# Shaping a Minibinder Against a Bacterial VOC Domain

The target was a bacterial VOC domain-containing protein, possibly just one domain of it.

Target sequence: MSLIIFSQVALTCQDQAATERFYTKNFGFKRARVALLPDGSQIVFIKMGDSAFYFELFQAQEESPIPAAVKDGYSFPSVRHLAFKVDNVDAKLAEMGEDAKITLGPVNFDDYIPGWRTVWLADPDGRIVEISQGFTDQENPPPLNKQ

Starting binder, 67 residues: MSEKLRLLQIHLMRTEMMMEFFENQYRANGRDPEDSPTYRQLKEMAKELRREIREQRRRDEEERRRQ

Modelled complex:
Amino acid sequence: MSLIIFSQVALTCQDQAATERFYTKNFGFKRARVALLPDGSQIVFIKMGDSAFYFELFQAQEESPIPAAVKDGYSFPSVRHLAFKVDNVDAKLAEMGEDAKITLGPVNFDDYIPGWRTVWLADPDGRIVEISQGFTDQENPPPLNKQ
Amino acid sequence: MSEKLRLLQIHLMRTEMMMEFFENQYRANGRDPEDSPTYRQLKEMAKELRREIREQRRRDEEERRRQ
């Protein structure tokens, strides 16, 4: 069986430097490569810790309207949000300080998983970034409901 | 409008939409949303956010008048 690793997500940024600072300061990423393109633009690769996971940061070519988001993300087909698991949500928020632009939560989901606590933040481009603690798998996940 | 006020308004809107989700789910199953601890948290958060928005609007108005 070939090794498969979840390697990267590409982000289009209004300001690559602001996005880089946000994720390197708060989520353990470090600049790993800057690829200069012939048109003068760049692709910035930031790597999470010692893992093989990267964000690829592309420069936006146009302004984007702020889409309507519901709860923890967009209601249309898209990447709903990105998420980071932490040991303690409140401690992480305190650590982030002014960088923690809360857009929903914190919320306890003890009805579903005892100790499951979640908050959703806006990154520099308004992307929904989730921070959570306490998520666990179901021992026997049920089949999906029919529509 | 200040950035702080904008963020508070987004926070309130998303909180209310999550409340609506719980309301629809519970009522469709013949249950009271108030039985959900998560729903009760959202209600209290919405109340606090409305208070914070009122306060921030006053600060923004005061700051605008001083400029």

The site lay in the target's loops, at V70, K71 and the stretch from K101 to Y112. The binder faced it with two helices and their connecting loop.

Each step made one or more replacements in the parent sequence, the best design so far, and only predicted improvements were carried forward. All structures, gains, losses and neutral effects described here were computed rather than measured.

## 1. I10E

Binder I10, in the first helix, rested against target T103. With I10E in place, the design was predicted to bind worse. No reliable binding position emerged, perhaps because a charged side chain suited this packing site poorly.

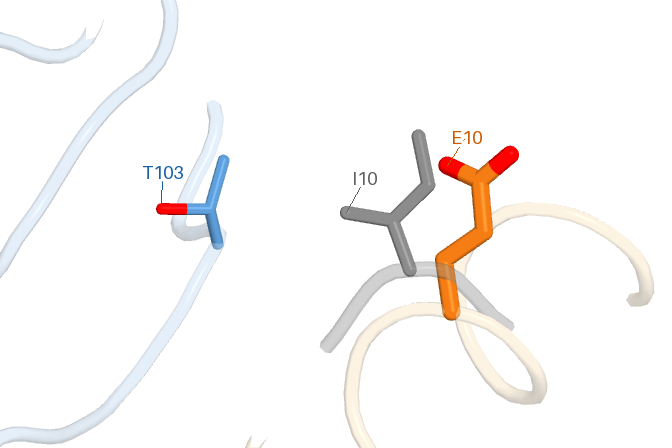
I10E beside target T103, with the old side chain gray, the new one orange and target residues blue. Each close-up shows one of several predicted models, with close polar atoms joined by dashes; the discussion ignores those that don't recur across predictions.

## 2. P37K

Binder P37, early in the second helix, touched target D111. The modeled complex suggested that P37K loosened binding. Its placement was uncertain, so there was no evidence that lysine paired with the nearby acid.

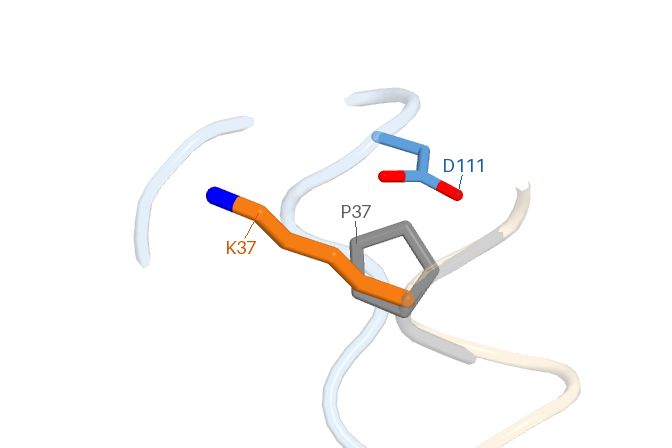
P37K, overlaid on the parent's pose, near target D111.

## 3. S36R

Binder S36, in the loop, hydrogen-bonded to target D111. The S36R replacement seemed to hurt predicted binding. The binder found no dependable fit, possibly because arginine was too long to reproduce serine's close contact.

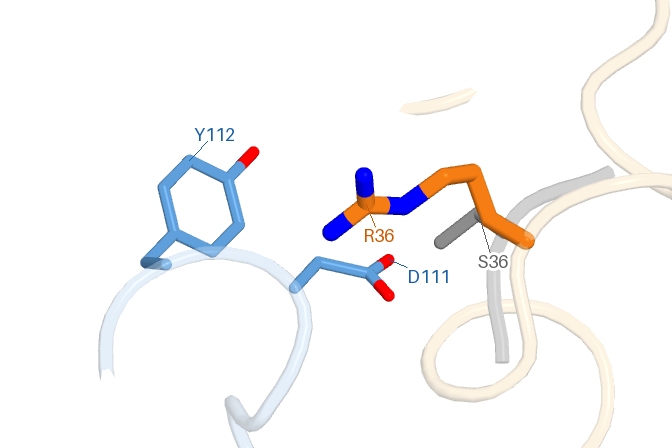
S36R, overlaid on the parent's pose, near target D111 and Y112.

## 4. Q41N

Binder Q41, in the second helix, lay against target N108 and hydrogen-bonded to its backbone. For Q41N, the computed verdict was unfavorable. The geometry was unresolved, but an amide held one carbon shorter may have lacked the reach.

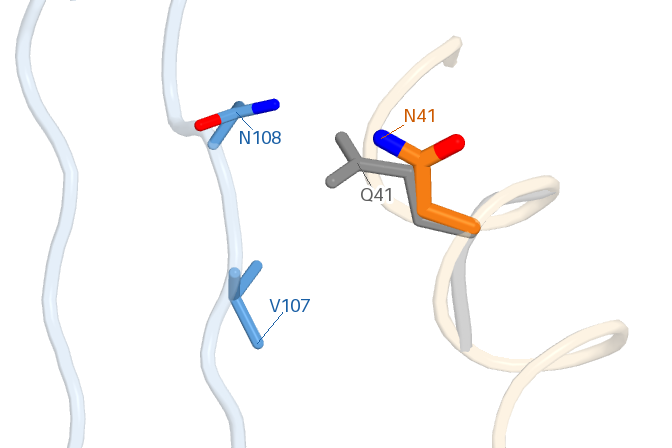
Q41N, overlaid on the parent's pose, near target V107 and N108.

## 5. M1P+Q9L+R14N+M17D

Binder M1 and Q9 had no steady target contacts. In the first helix, R14 touched target K71, T103 and L104, hydrogen-bonding to T103, while M17 met V70 and K71. In the prediction, M1P+Q9L+R14N+M17D probably made little difference to binding, and the parent sequence stayed.

N14 bonded to the target's T103 backbone, but D17 only grazed K71, and binder L7, I10 and H11 lost contacts. Gains and losses may have canceled.

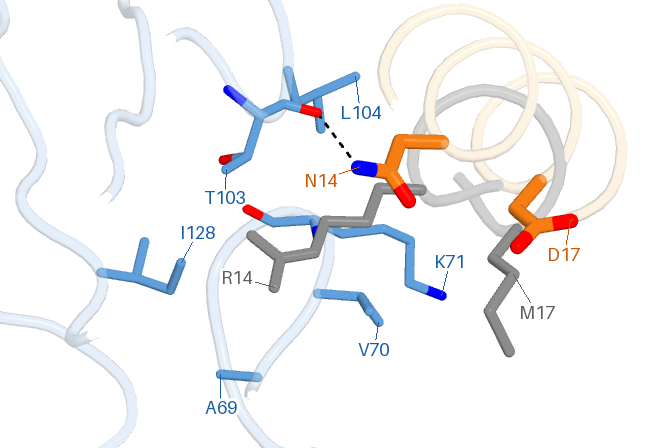
R14N+M17D near target V70, K71, T103 and L104.

## 6. R14N

Here binder R14, which lay against target K71, T103 and L104, was replaced alone. With R14N in place, the design was predicted to bind far better, and it became the parent sequence.

N14 hydrogen-bonded to the backbones of both K71 and T103, and binder M18 gained contact with target F109. The compact amide apparently bridged two target loops. Its companions in step 5 had evidently offset this benefit, perhaps through the lost M17 packing.

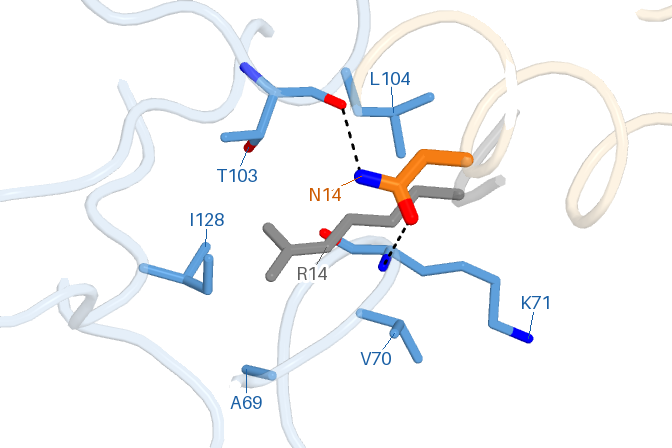
R14N near target V70, K71, T103 and L104.

## 7. M17E+M18L+Q41S+M45L

Binder M17 touched target V70 and K71, M18 met L104 and F109, Q41 bonded to N108, and M45 covered G105. Modeling suggested that M17E+M18L+Q41S+M45L greatly loosened binding. No trustworthy arrangement emerged, and with both helices altered, no single replacement could be blamed.

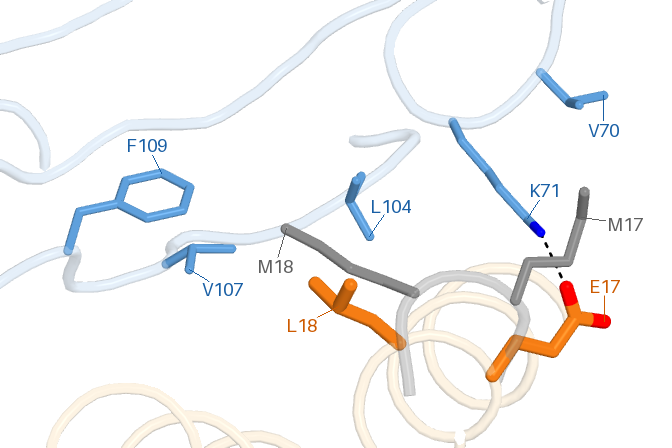
M17E+M18L near target V70, K71, L104 and F109.

## 8. L7Y+P37I+L42M+M45V

Binder L7, P37 and M45 touched target K101, D111 and G105 respectively, while L42 brushed V107. L7Y+P37I+L42M+M45V seemed to hurt predicted binding badly. The complex was ill-defined; added bulk and branching near the backbone may have disturbed the fit.

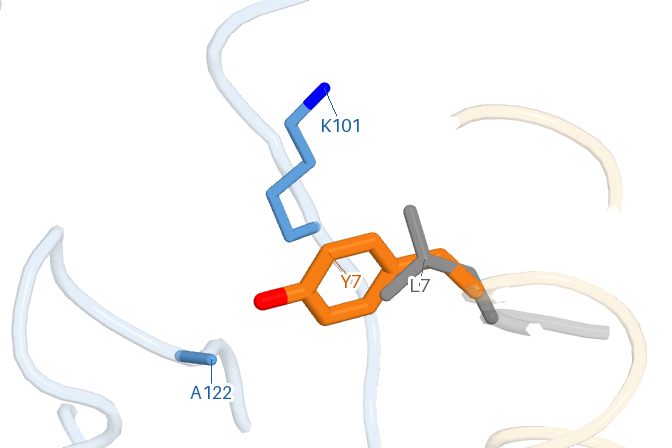
L7Y near target K101 and A122.

## 9. I10N+M13E+S36Y+P37V

Binder I10 met target T103, M13 grazed V70, and P37 touched D111; S36 now lacked a steady partner. For I10N+M13E+S36Y+P37V, the computed verdict was strongly unfavorable. The binder could not be placed reliably. As in step 1, a polar residue at position 10 may have contributed.

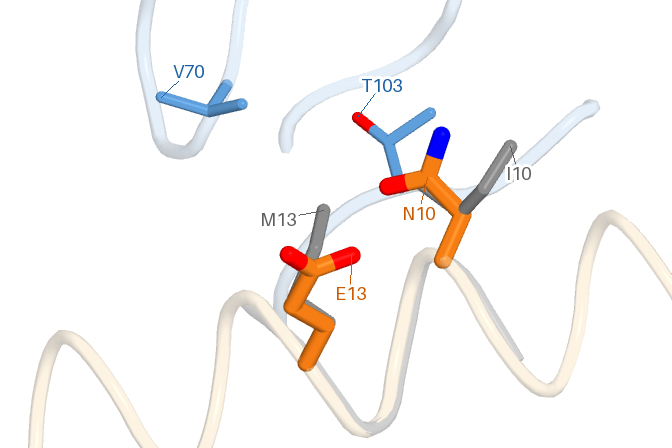
I10N+M13E, overlaid on the parent's pose, near target V70 and T103.

## 10. E3D+S36Y+P37R+Q41H

Binder E3 and S36 had no steady contacts, whereas P37 touched target D111 and Q41 bonded to N108. E3D+S36Y+P37R+Q41H was predicted to impair binding severely. The new contacts were uncertain, but crowding near D111 or losing the glutamine amide could have been responsible.

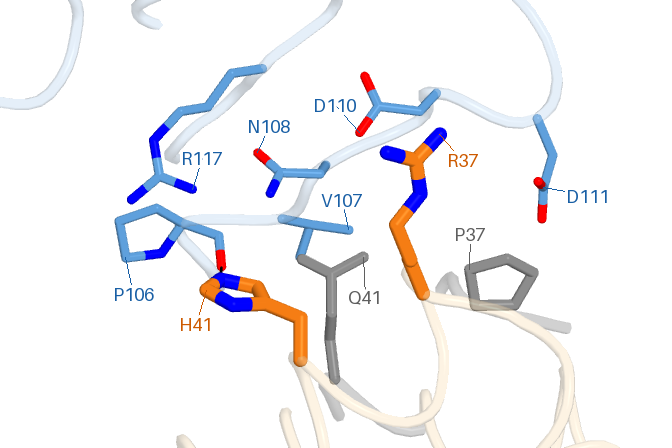
P37R+Q41H near target P106, V107, N108 and D111.

## 11. H11N+P37A+M45L+E61A

Binder H11, in the first helix, lay along target I102 to L104 and bonded to the G105 backbone. Binder P37 touched D111, M45 touched G105, and E61 had no steady partner. With H11N+P37A+M45L+E61A in place, the design was expected to bind better, and it became the parent sequence.

N11 kept the G105 bond, L45 still covered G105, and the A37 backbone hydrogen-bonded to D111, plausibly through the NH that proline lacks. Binder E3 gained contact with target K101, Q41 added a bond to the P106 backbone, and M18 traded L104 for V107. No replacement could be credited individually.

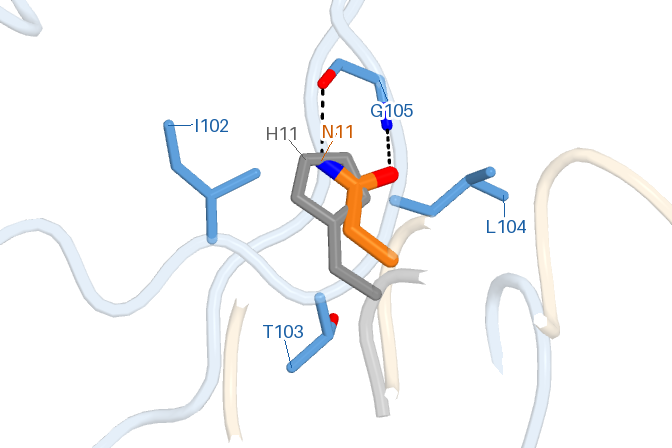
H11N beside target I102, T103, L104 and G105.

## 12. N14L

Binder N14 bridged the backbones of target K71 and T103. The modeled complex suggested that N14L loosened binding sharply. No convincing fit remained, probably because leucine's side chain, though similar in size, cannot form hydrogen bonds.

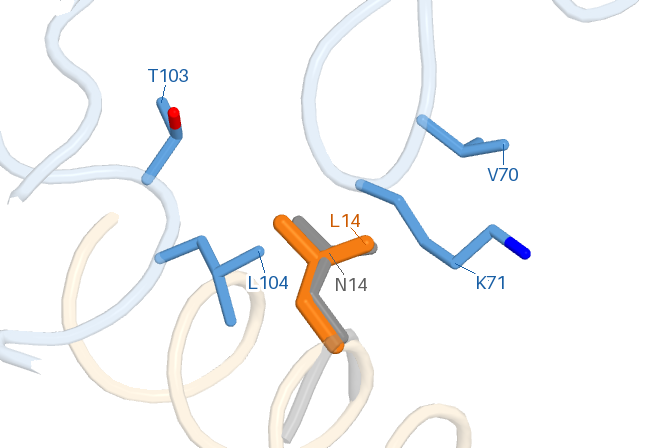
N14L, overlaid on the parent's pose, near target K71, T103 and L104.

## 13. E3Y+N14R+M18E+Q41R

Binder E3 formed a salt bridge with target K101, N14 linked K71 and T103, M18 touched V107 and F109, and Q41 bonded to P106 and N108. E3Y+N14R+M18E+Q41R seemed to hurt computed binding greatly. Placement was unreliable; undoing step 6 and putting charge against nonpolar residues were both plausible causes.

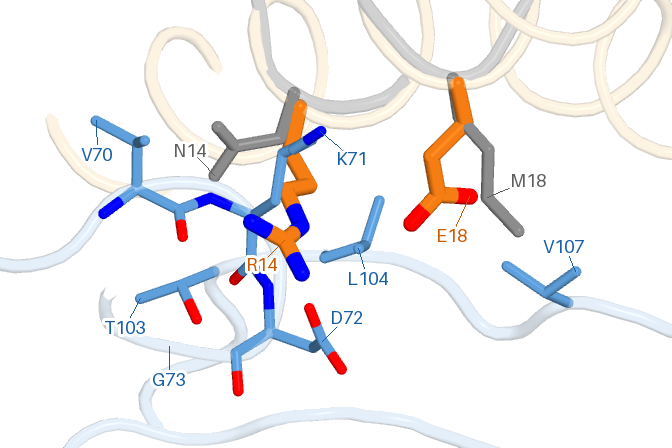
N14R+M18E, overlaid on the parent's pose, near target K71, T103, L104 and V107.

## 14. N11R+Q41I+L42H+L45F

Binder N11 bonded to target G105 and Q41 to P106 and N108, while L42 touched V107 and L45 covered G105. For N11R+Q41I+L42H+L45F, the predicted verdict was strongly unfavorable. No clear binding mode emerged. Isoleucine could not supply glutamine's bonds, and the larger residues may have crowded the target loop.

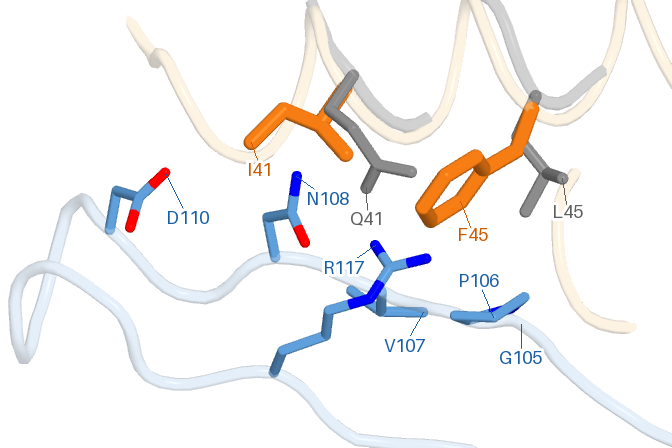
Q41I+L45F, overlaid on the parent's pose, near target G105 to N108.

## 15. N14S

Besides its backbone bonds, binder N14 nestled against target K71 and L104. N14S was predicted to impair binding severely. Yet serine kept the same partners, and binder I10 and M13 gained contact with target V70, so the contacts did not explain the loss.

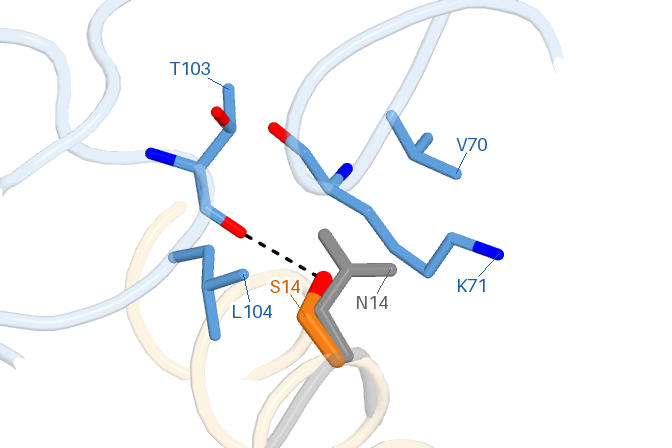
N14S near target V70, K71, T103 and L104.

## 16. N11Q+N14R+A37P+L45M

Binder N11 bonded to target G105, N14 to K71 and T103, and A37 to D111, while L45 touched G105. With N11Q+N14R+A37P+L45M in place, the design was expected to bind far worse. Its position was poorly defined. Three replacements restored starting residues, probably surrendering earlier gains.

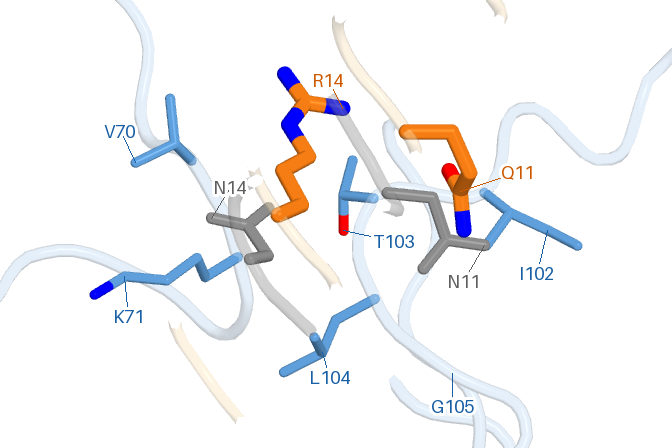
N11Q+N14R near target K71 and I102 to G105.

## 17. Q41S

Binder Q41 bonded to the backbones of target P106 and N108 and lay against V107. Modeling suggested that Q41S greatly loosened binding. Serine held only N108, and binder E3, I10 and N11 lost packing contacts. It was probably too short to span the target loop.

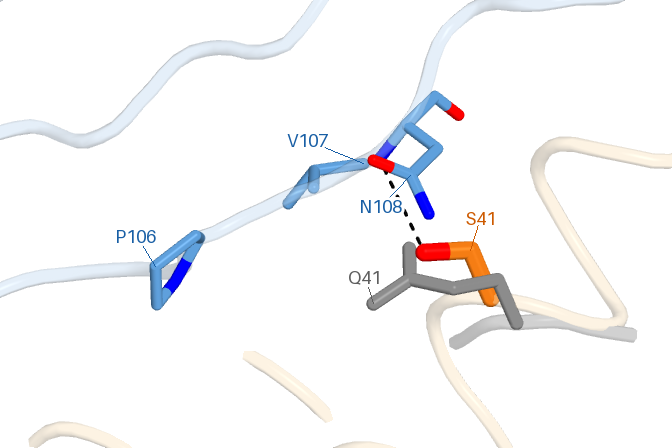
Q41S beside target P106, V107 and N108.

## 18. Q41R

The parent sequence still had Q41 spanning target P106 to N108. Q41R seemed to hurt predicted binding badly. Arginine touched N108 but made neither backbone bond, and binder N14 lost its bond to target K71. Length without the amide was apparently insufficient.

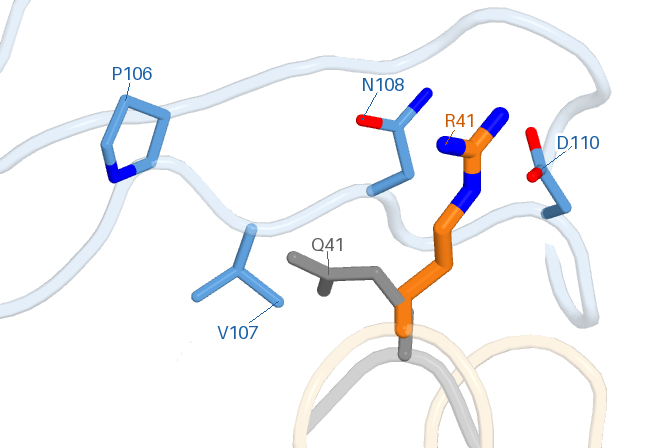
Q41R beside target P106, V107, N108 and D110.

## What the target wants from a binder

The best design came from step 11. It carried H11N+R14N+P37A+M45L+E61A and was predicted to bind far better than the start, with a confidently modeled interface.

Final sequence: MSEKLRLLQINLMNTEMMMEFFENQYRANGRDPEDSATYRQLKELAKELRREIREQRRRDAEERRRQ

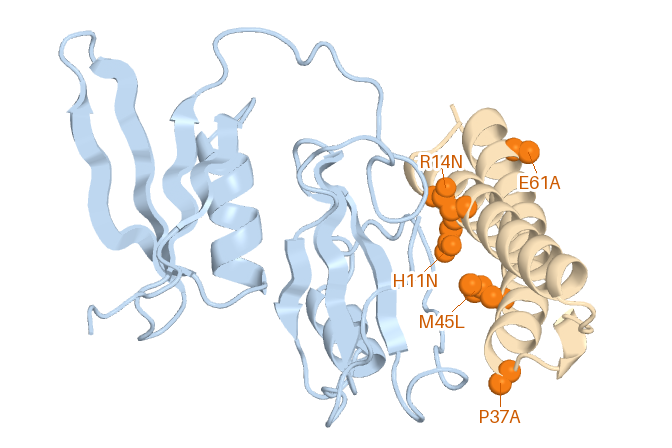
The final complex, with the target pale blue, the binder pale orange and side chains that differ from the start as orange spheres.

The predictions favored neutral amides of suitable length, hydrogen-bonded to the target's loop backbone. The clearest cases were binder N14, bridging target K71 and T103, and binder Q41, holding target P106 and N108. Binder N11 at target G105 and A37 at D111 added further hydrogen bonds, though these were favored only as part of a group.

Around them, the favored design kept nonpolar side chains: binder L7 on target K101, I10 on T103, M17 on V70 and K71, M18 on V107 and F109, L42 on V107, and L45 on G105.

The predictions disfavored arginine, leucine or serine at binder position 14, asparagine, serine or arginine at 41, and glutamate at 10. They also disfavored long, positive side chains at 36 and 37, despite the negative charge of nearby target D111.